# Reshaping a minibinder for an acyl-homoserine-lactone synthase

The target is an acyl-homoserine-lactone synthase from Hyphomicrobiales.

Target sequence: MIVSVQTFEHREYSDVILQMFQARKKVFFDTLQWDVSVQGECERDQYDEMDPVYLVWCDQERSRHYGSMRLMPTTGPTLLHDVFRCTFPDAASLAAPGIWEGTRMCLDEAALAADYPQIARGRAFSLLLVALCEFALEHGIHTLVSNYEPHVKRLYSRAGARVHELGRAEGFGRSPVCCGRLEIS

Starting binder: MKTLEELLSPEEFAILKRLFEKKGLEPGSAEAEKRFLKYVVFVLASRGGYTKERVDELREAYRAWAASQ

Modelled complex:
Amino acid sequence: MIVSVQTFEHREYSDVILQMFQARKKVFFDTLQWDVSVQGECERDQYDEMDPVYLVWCDQERSRHYGSMRLMPTTGPTLLHDVFRCTFPDAASLAAPGIWEGTRMCLDEAALAADYPQIARGRAFSLLLVALCEFALEHGIHTLVSNYEPHVKRLYSRAGARVHELGRAEGFGRSPVCCGRLEIS
Amino acid sequence: MKTLEELLSPEEFAILKRLFEKKGLEPGSAEAEKRFLKYVVFVLASRGGYTKERVDELREAYRAWAASQ
Repeated sequence: MIVSVQTFEHREYSDVILQMFQARKKVFFDTLQWDVSVQGECERDQYDEMDPVYLVWCDQERSRHYGSMRLMPTTGPTLLHDVFRCTFPDAASLAAPGIWEGTRMCLDEAALAADYPQIARGRAFSLLLVALCEFALEHGIHTLVSNYEPHVKRLYSRAGARVHELGRAEGFGRSPVCCGRLEIS
Repeated sequence: MKTLEELLSPEEFAILKRLFEKKGLEPGSAEAEKRFLKYVVFVLASRGGYTKERVDELREAYRAWAASQ
């Protein structure tokens, strides 16, 4: 199941939320080599303490994490404004109700390989992206903004999402980081 | 005390009604109130300035609205 999890629900999803932080470390620190905060086997930053909305793909028992992302309102602090401003210097123009920042989209590849070996990585990414778009429509989010590496843009395109690149910058790791927007119909 | 329709925009109120219809939730039920509170925390975050006081105000306005349905 893919569900939204808010701060007051973390106790009910504690195992899945821990696995999400572990999956984030594997993707953003181990693989992408982004300059992120790691504590033990987890990647967490200050924005995880600012009451974000997590979209989480998990089993019915809420014991296994398969993928997730973090949503933050643009009316509060964002990674785009504070960390990735060089990818789009006019980031303040995106601060409004109905515009949310999507960050930390990742798959738990070990859990997927164990429980859903028949689901290709591209299909798993598309399922998470479809759930994100459904959540956005359902809650009146008309625009999503995000930072991502260029290869992730190709995954968006294969899933049918038309992401408009606003800019990009070097200096974050092996690849440039892009800033993009996705309009929700 | 402000009404629920005064505290929510027309769009936000329409979304709330669609969320209830999709789940088959009756406004007076405990399940409906839980779904309402989850949505309201989201609304306040999106606007900026989320506080427990604002959530409590919306909960009371919701209860009055649900009782009239």

Every structure and outcome here is a computer prediction, with no binding measured.

## Helix 2 and its neighbors on helix 1

The first step changes the binder's Lys38 to Ser and Phe42 to Met, and predicted affinity turns out far lower. In the parent, the design being mutated, Lys38 hydrogen-bonds to the target's Ser4 and Gln6, lies against Phe8 and forms a salt bridge with Glu9. Phe42, a turn along helix 2, nestles among the target's Trp100, Phe135, His139 and Ile141. Serine is short and uncharged, and methionine has no ring, so either could explain why the variant finds no reliable placement.

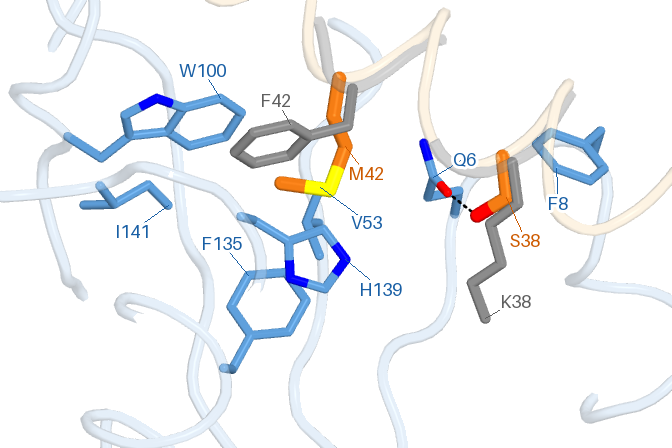
Lys38 to Ser and Phe42 to Met, with old side chains gray, new ones orange and target residues, including Gln6, Phe8, Trp100 and His139, blue. Throughout, dashed lines are the polar contacts of just the one model drawn; the text goes by what most predictions agree on, which may be fewer bonds.

Next come Ile15 to Leu and Lys22 to Phe on helix 1, and modelled binding worsens sharply. Ile15 rests on the target's His139, while Lys22 pairs with its Glu138. Phenylalanine cannot make that salt bridge, but the pose is too uncertain to say which mutation does the harm.

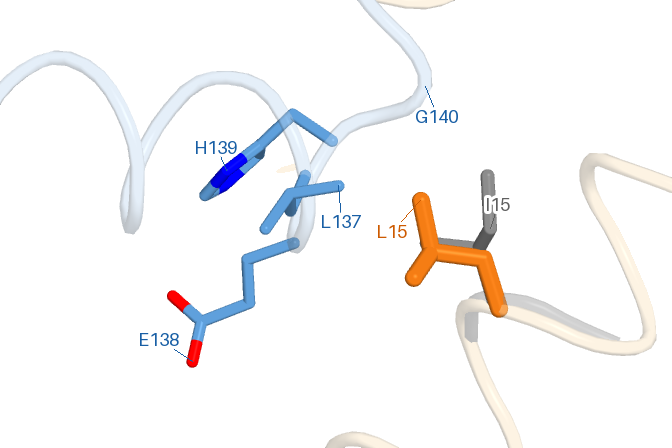
Ile15 to Leu, overlaid on the parent's pose, beside the target's Glu138 and His139.

With Tyr39 to Phe, the predicted association seems to deteriorate badly. Tyr39 leans on the target's His139, whereas Phe39 makes no lasting contact, and the binder's Leu19 also slips off the target's Glu138. Only a hydroxyl has gone, which suggests it helps seat the ring, although it makes no hydrogen bond to the target.

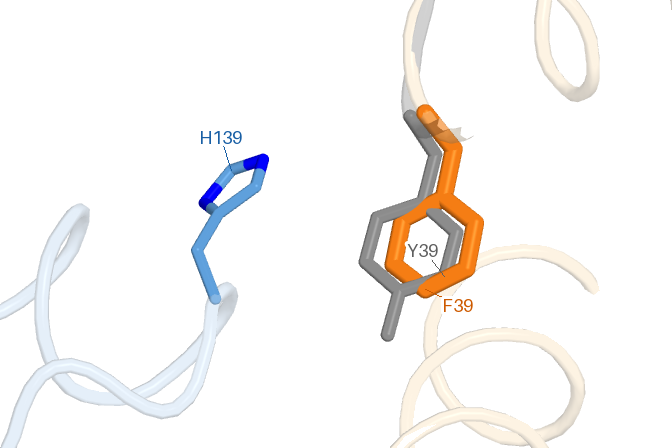
Tyr39 to Phe beside the target's His139.

Once Lys38 to Arg is introduced, the computed interaction weakens greatly. The positive charge survives, yet no dependable pose replaces lysine's hold on the target's Ser4, Gln6, Phe8 and Glu9. Arginine's broad, flat tip may not fit where lysine's compact amine does.

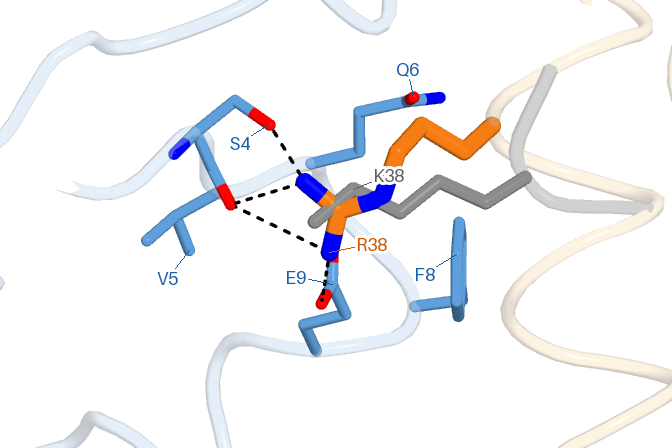
Lys38 to Arg among the target's Ser4, Gln6, Phe8 and Glu9.

If Leu19 to Val and Phe42 to Asp are tested together, they should come out far behind the parent. Valine shortens a side chain that reaches the target's Glu138, and aspartate brings a charge to the largely nonpolar patch around its Trp100 and Phe135. Burying a charge is usually costly, though without a trustworthy pose that explanation is a guess.

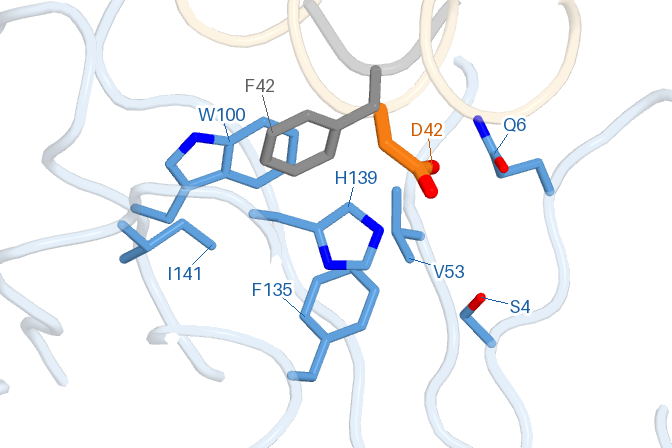
Phe42 to Asp, overlaid on the parent's pose, near the target's Trp100, Phe135, His139 and Ile141.

Predicted affinity following Glu11 to Asn and Lys38 to Gln is much lower. Glu11, on helix 1, only grazes the target's Gly140, so position 38 is the likelier cause: glutamine can hydrogen-bond but cannot form a salt bridge with the target's Glu9. The model does not settle on a pose.

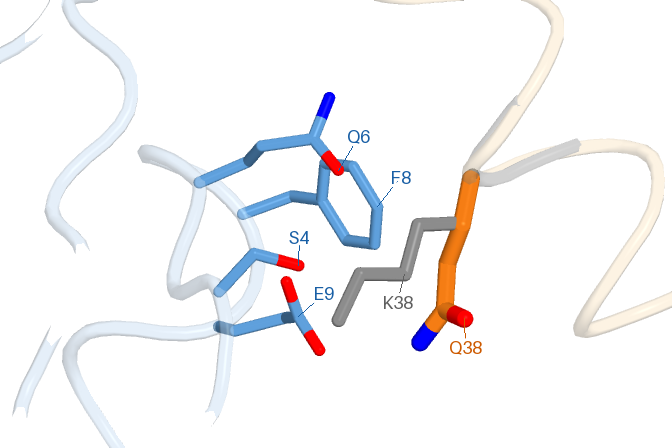
Lys38 to Gln, overlaid on the parent's pose, with the target's Ser4, Gln6, Phe8 and Glu9.

## Around the target's Pro97 and Trp100

The next step combines Ile15 to Thr with Arg47 to Tyr, and computed binding falls steeply. Late in helix 2, Arg47 only brushes the target's Thr75 and Pro97, while the tyrosine ring settles on Pro97. The binder also gains a salt bridge from Lys34 to Glu9 and packing from Ala45 to Trp100. However, the smaller Thr15 lets go of the target's His139, as does Tyr39, and the binder's Lys38 and Ser46 stop packing on Ser4 and Trp100, respectively. These losses apparently outweigh the gains.

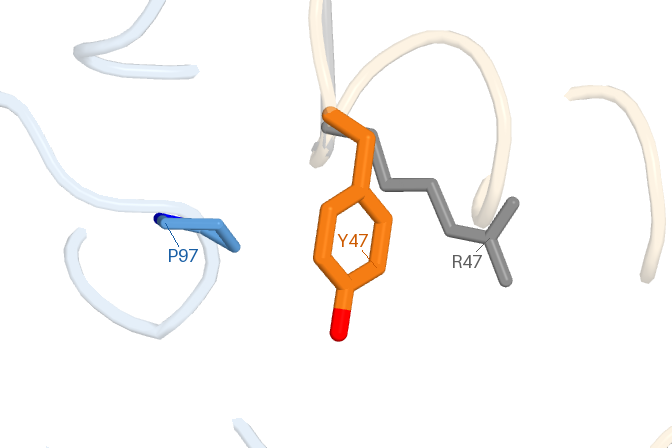
Arg47 to Tyr beside the target's Pro97.

With Ala45 to Pro, the modelled association seems much poorer, and the binder's placement becomes unclear. Ala45 makes a backbone hydrogen bond to the target's Thr75. Proline lacks a backbone NH and tends to distort helices, so it probably disturbs this part of helix 2.

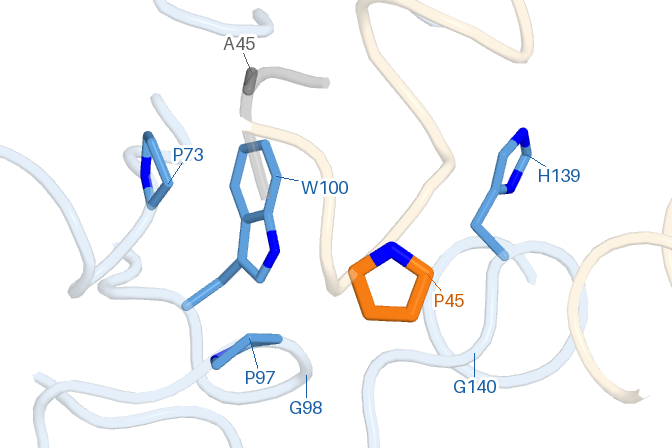
Ala45 to Pro, overlaid on the parent's pose, near the target's Pro73, Pro97 and Trp100.

Once Ser46 to Ala and Arg47 to Trp are introduced, the predicted interaction weakens markedly. Ser46 bonds to the target's Thr75 through its backbone, and both packs against and hydrogen-bonds to its Trp100. Alanine removes the hydroxyl while tryptophan adds bulk next door, and either might account for the lack of a convincing pose.

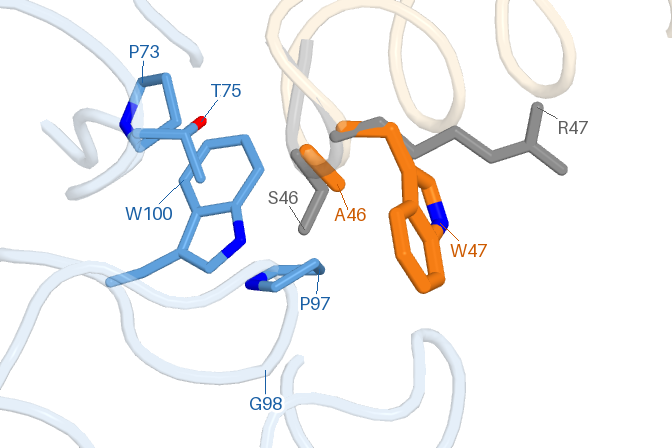
Ser46 to Ala and Arg47 to Trp near the target's Thr75, Pro97 and Trp100.

## Facing the target's His139, Phe8 and Asp51

If Tyr39 to Met is tested, it should land well behind the parent. Methionine replaces the ring against the target's His139 with a flexible chain, and no reliable pose emerges. Together with the phenylalanine result, this implies that a nonpolar side chain is not enough here.

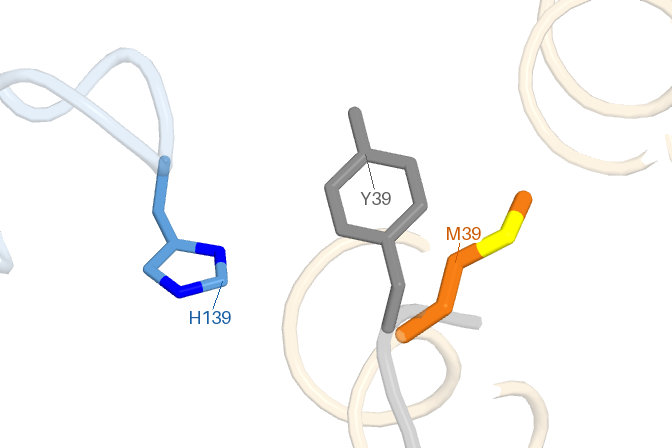
Tyr39 to Met beside the target's His139.

Predicted affinity following Val41 to Ile turns out higher. Both residues pack from helix 2 against the target's Phe8, so no new partner explains the gain. Isoleucine keeps valine's branched shape and adds a carbon, which may cover the ring more snugly. This variant becomes the parent.

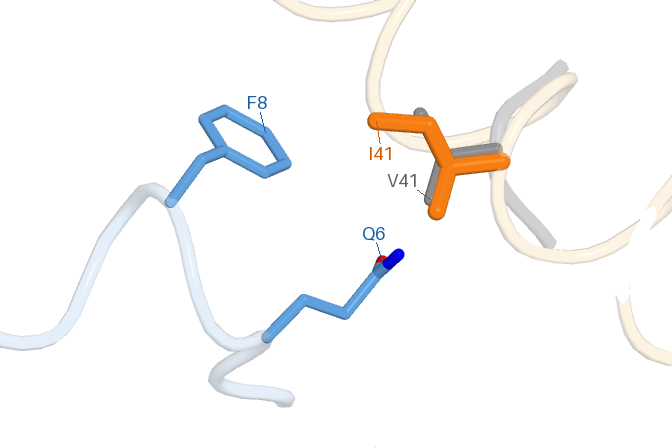
Val41 to Ile beside the target's Gln6 and Phe8.

Next is Tyr50 to Phe, in the loop after helix 2, and modelled binding holds about steady. Tyr50 touches the target's Asp51, whereas phenylalanine keeps no consistent contact, and the binder's Lys38 stops packing on the target's Ser4. Neither loss seems to matter much, and the parent keeps its tyrosine.

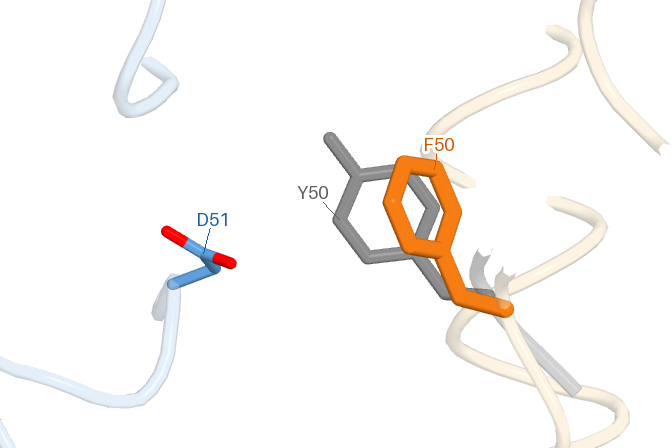
Tyr50 to Phe beside the target's Asp51.

With Arg35 to Ile and Phe42 to His, the computed association seems to deteriorate severely. Isoleucine gives up Arg35's hydrogen bond to the target's His139. His42 packs on His139 and makes backbone-mediated hydrogen bonds with it and Glu138, but leaves Trp100, Phe135 and Ile141. The whole binder shifts: Leu37 and Ile41 pick up contacts around the target's Gln6, while Lys38 loses its bond there and Lys22 its salt bridge. A more polar ring may suit the nonpolar patch poorly, though the two mutations cannot be separated.

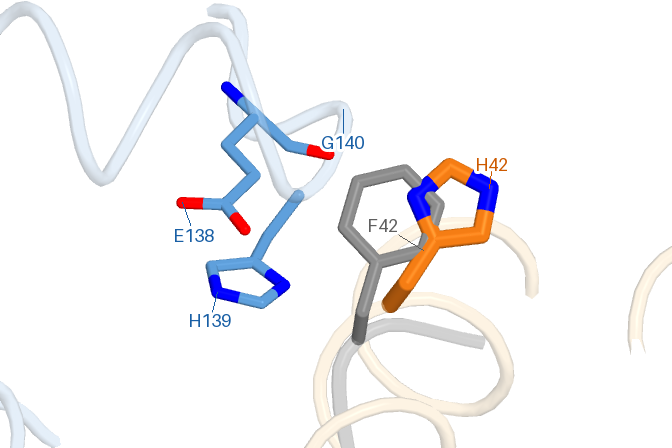
Phe42 to His, with the old binder overlaid on the new pose, near the target's Glu138, His139 and Gly140.

## The end of helix 2 and the flanking contacts

Once Ala45 to Leu and Ser46 to Asn are introduced, the predicted interaction strengthens. Both positions keep their backbone hydrogen bonds to the target's Thr75, and leucine now reaches its Asp51 and Trp100. Asparagine retains the hydrogen bonds that serine makes in this parent, to Trp100 and the Gly98 backbone, and adds packing on Pro97. The pair appears to fill space without giving up polar contacts, though neither can be credited alone. Both join Ile41 in the new parent.

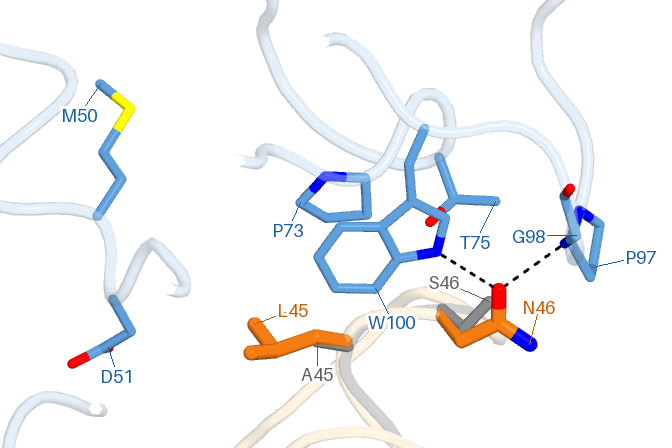
Ala45 to Leu and Ser46 to Asn among the target's Asp51, Thr75, Pro97, Gly98 and Trp100.

If Leu19 to Ala and Lys38 to Met are tested, they should trail the parent by a wide margin. Alanine no longer reaches the target's Glu138. Methionine keeps the Phe8 packing and the backbone bond to Gln6 but, lacking an amine, loses Ser4 and Glu9. The binder's Lys22, Arg35 and Tyr39 also release the target's Glu138 and His139. New contacts from Leu45 to the target's Pro73 and from Tyr50 to its Asp51 evidently fail to compensate.

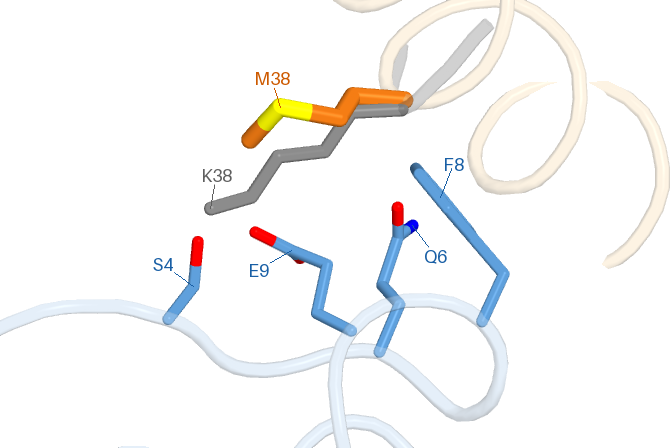
Lys38 to Met among the target's Ser4, Gln6, Phe8 and Glu9.

Predicted affinity following Arg35 to Gln and Tyr50 to Leu turns out essentially unchanged. Glutamine drops the hydrogen bond to the target's His139, while leucine still packs on its Asp51. The binder's Leu45 gains the target's Pro73 as Leu19 loses Glu138. Arg35's bond may be dispensable, or the changes may cancel. Neither mutation is carried forward.

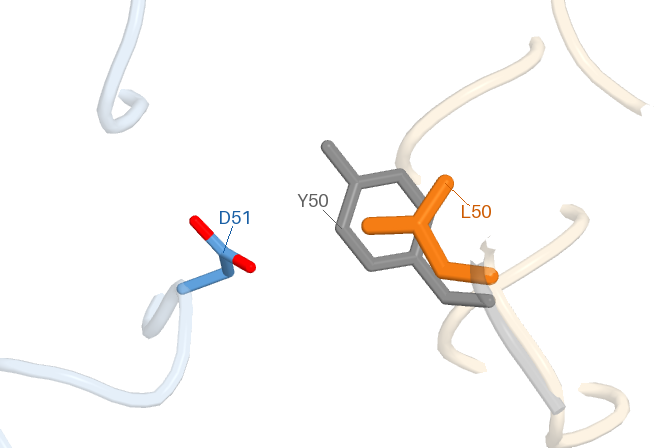
Tyr50 to Leu beside the target's Asp51.

## What this target wants

The best design carries Val41 to Ile, Ala45 to Leu and Ser46 to Asn. It is predicted to bind far better than the starting binder, with a confidently modelled interface.

Final binder: MKTLEELLSPEEFAILKRLFEKKGLEPGSAEAEKRFLKYVIFVLLNRGGYTKERVDELREAYRAWAASQ

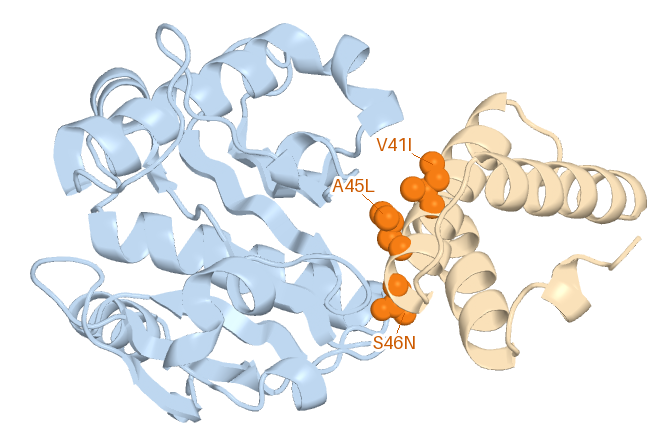
The final complex, with the target pale blue, the binder pale orange and the side chains that differ from the start as orange spheres.

The predictions favor a binder whose helix 2 carries the interface. At position 38 they favor lysine, with its amine serving the target's Ser4 and Glu9; even arginine does poorly. At 39 they favor tyrosine, hydroxyl included, against the target's His139. At 42 they favor phenylalanine among the target's Trp100, Phe135, His139 and Ile141, although its replacements all come paired with other mutations.

The predicted gains come from modestly larger side chains that preserve existing contacts: isoleucine at 41 against the target's Phe8, and a nonpolar leucine at 45 together with a hydrogen-bonding asparagine at 46 around its Trp100. The binder's Leu19 and Lys22 look worth keeping against the target's Glu138, on evidence from paired mutations only. Position 50 appears tolerant, and 35 may accept glutamine.

The models argue against proline at 45, removing the charge at 38, putting polar or charged groups at 42, and trading established contacts for new ones at the edge of the site.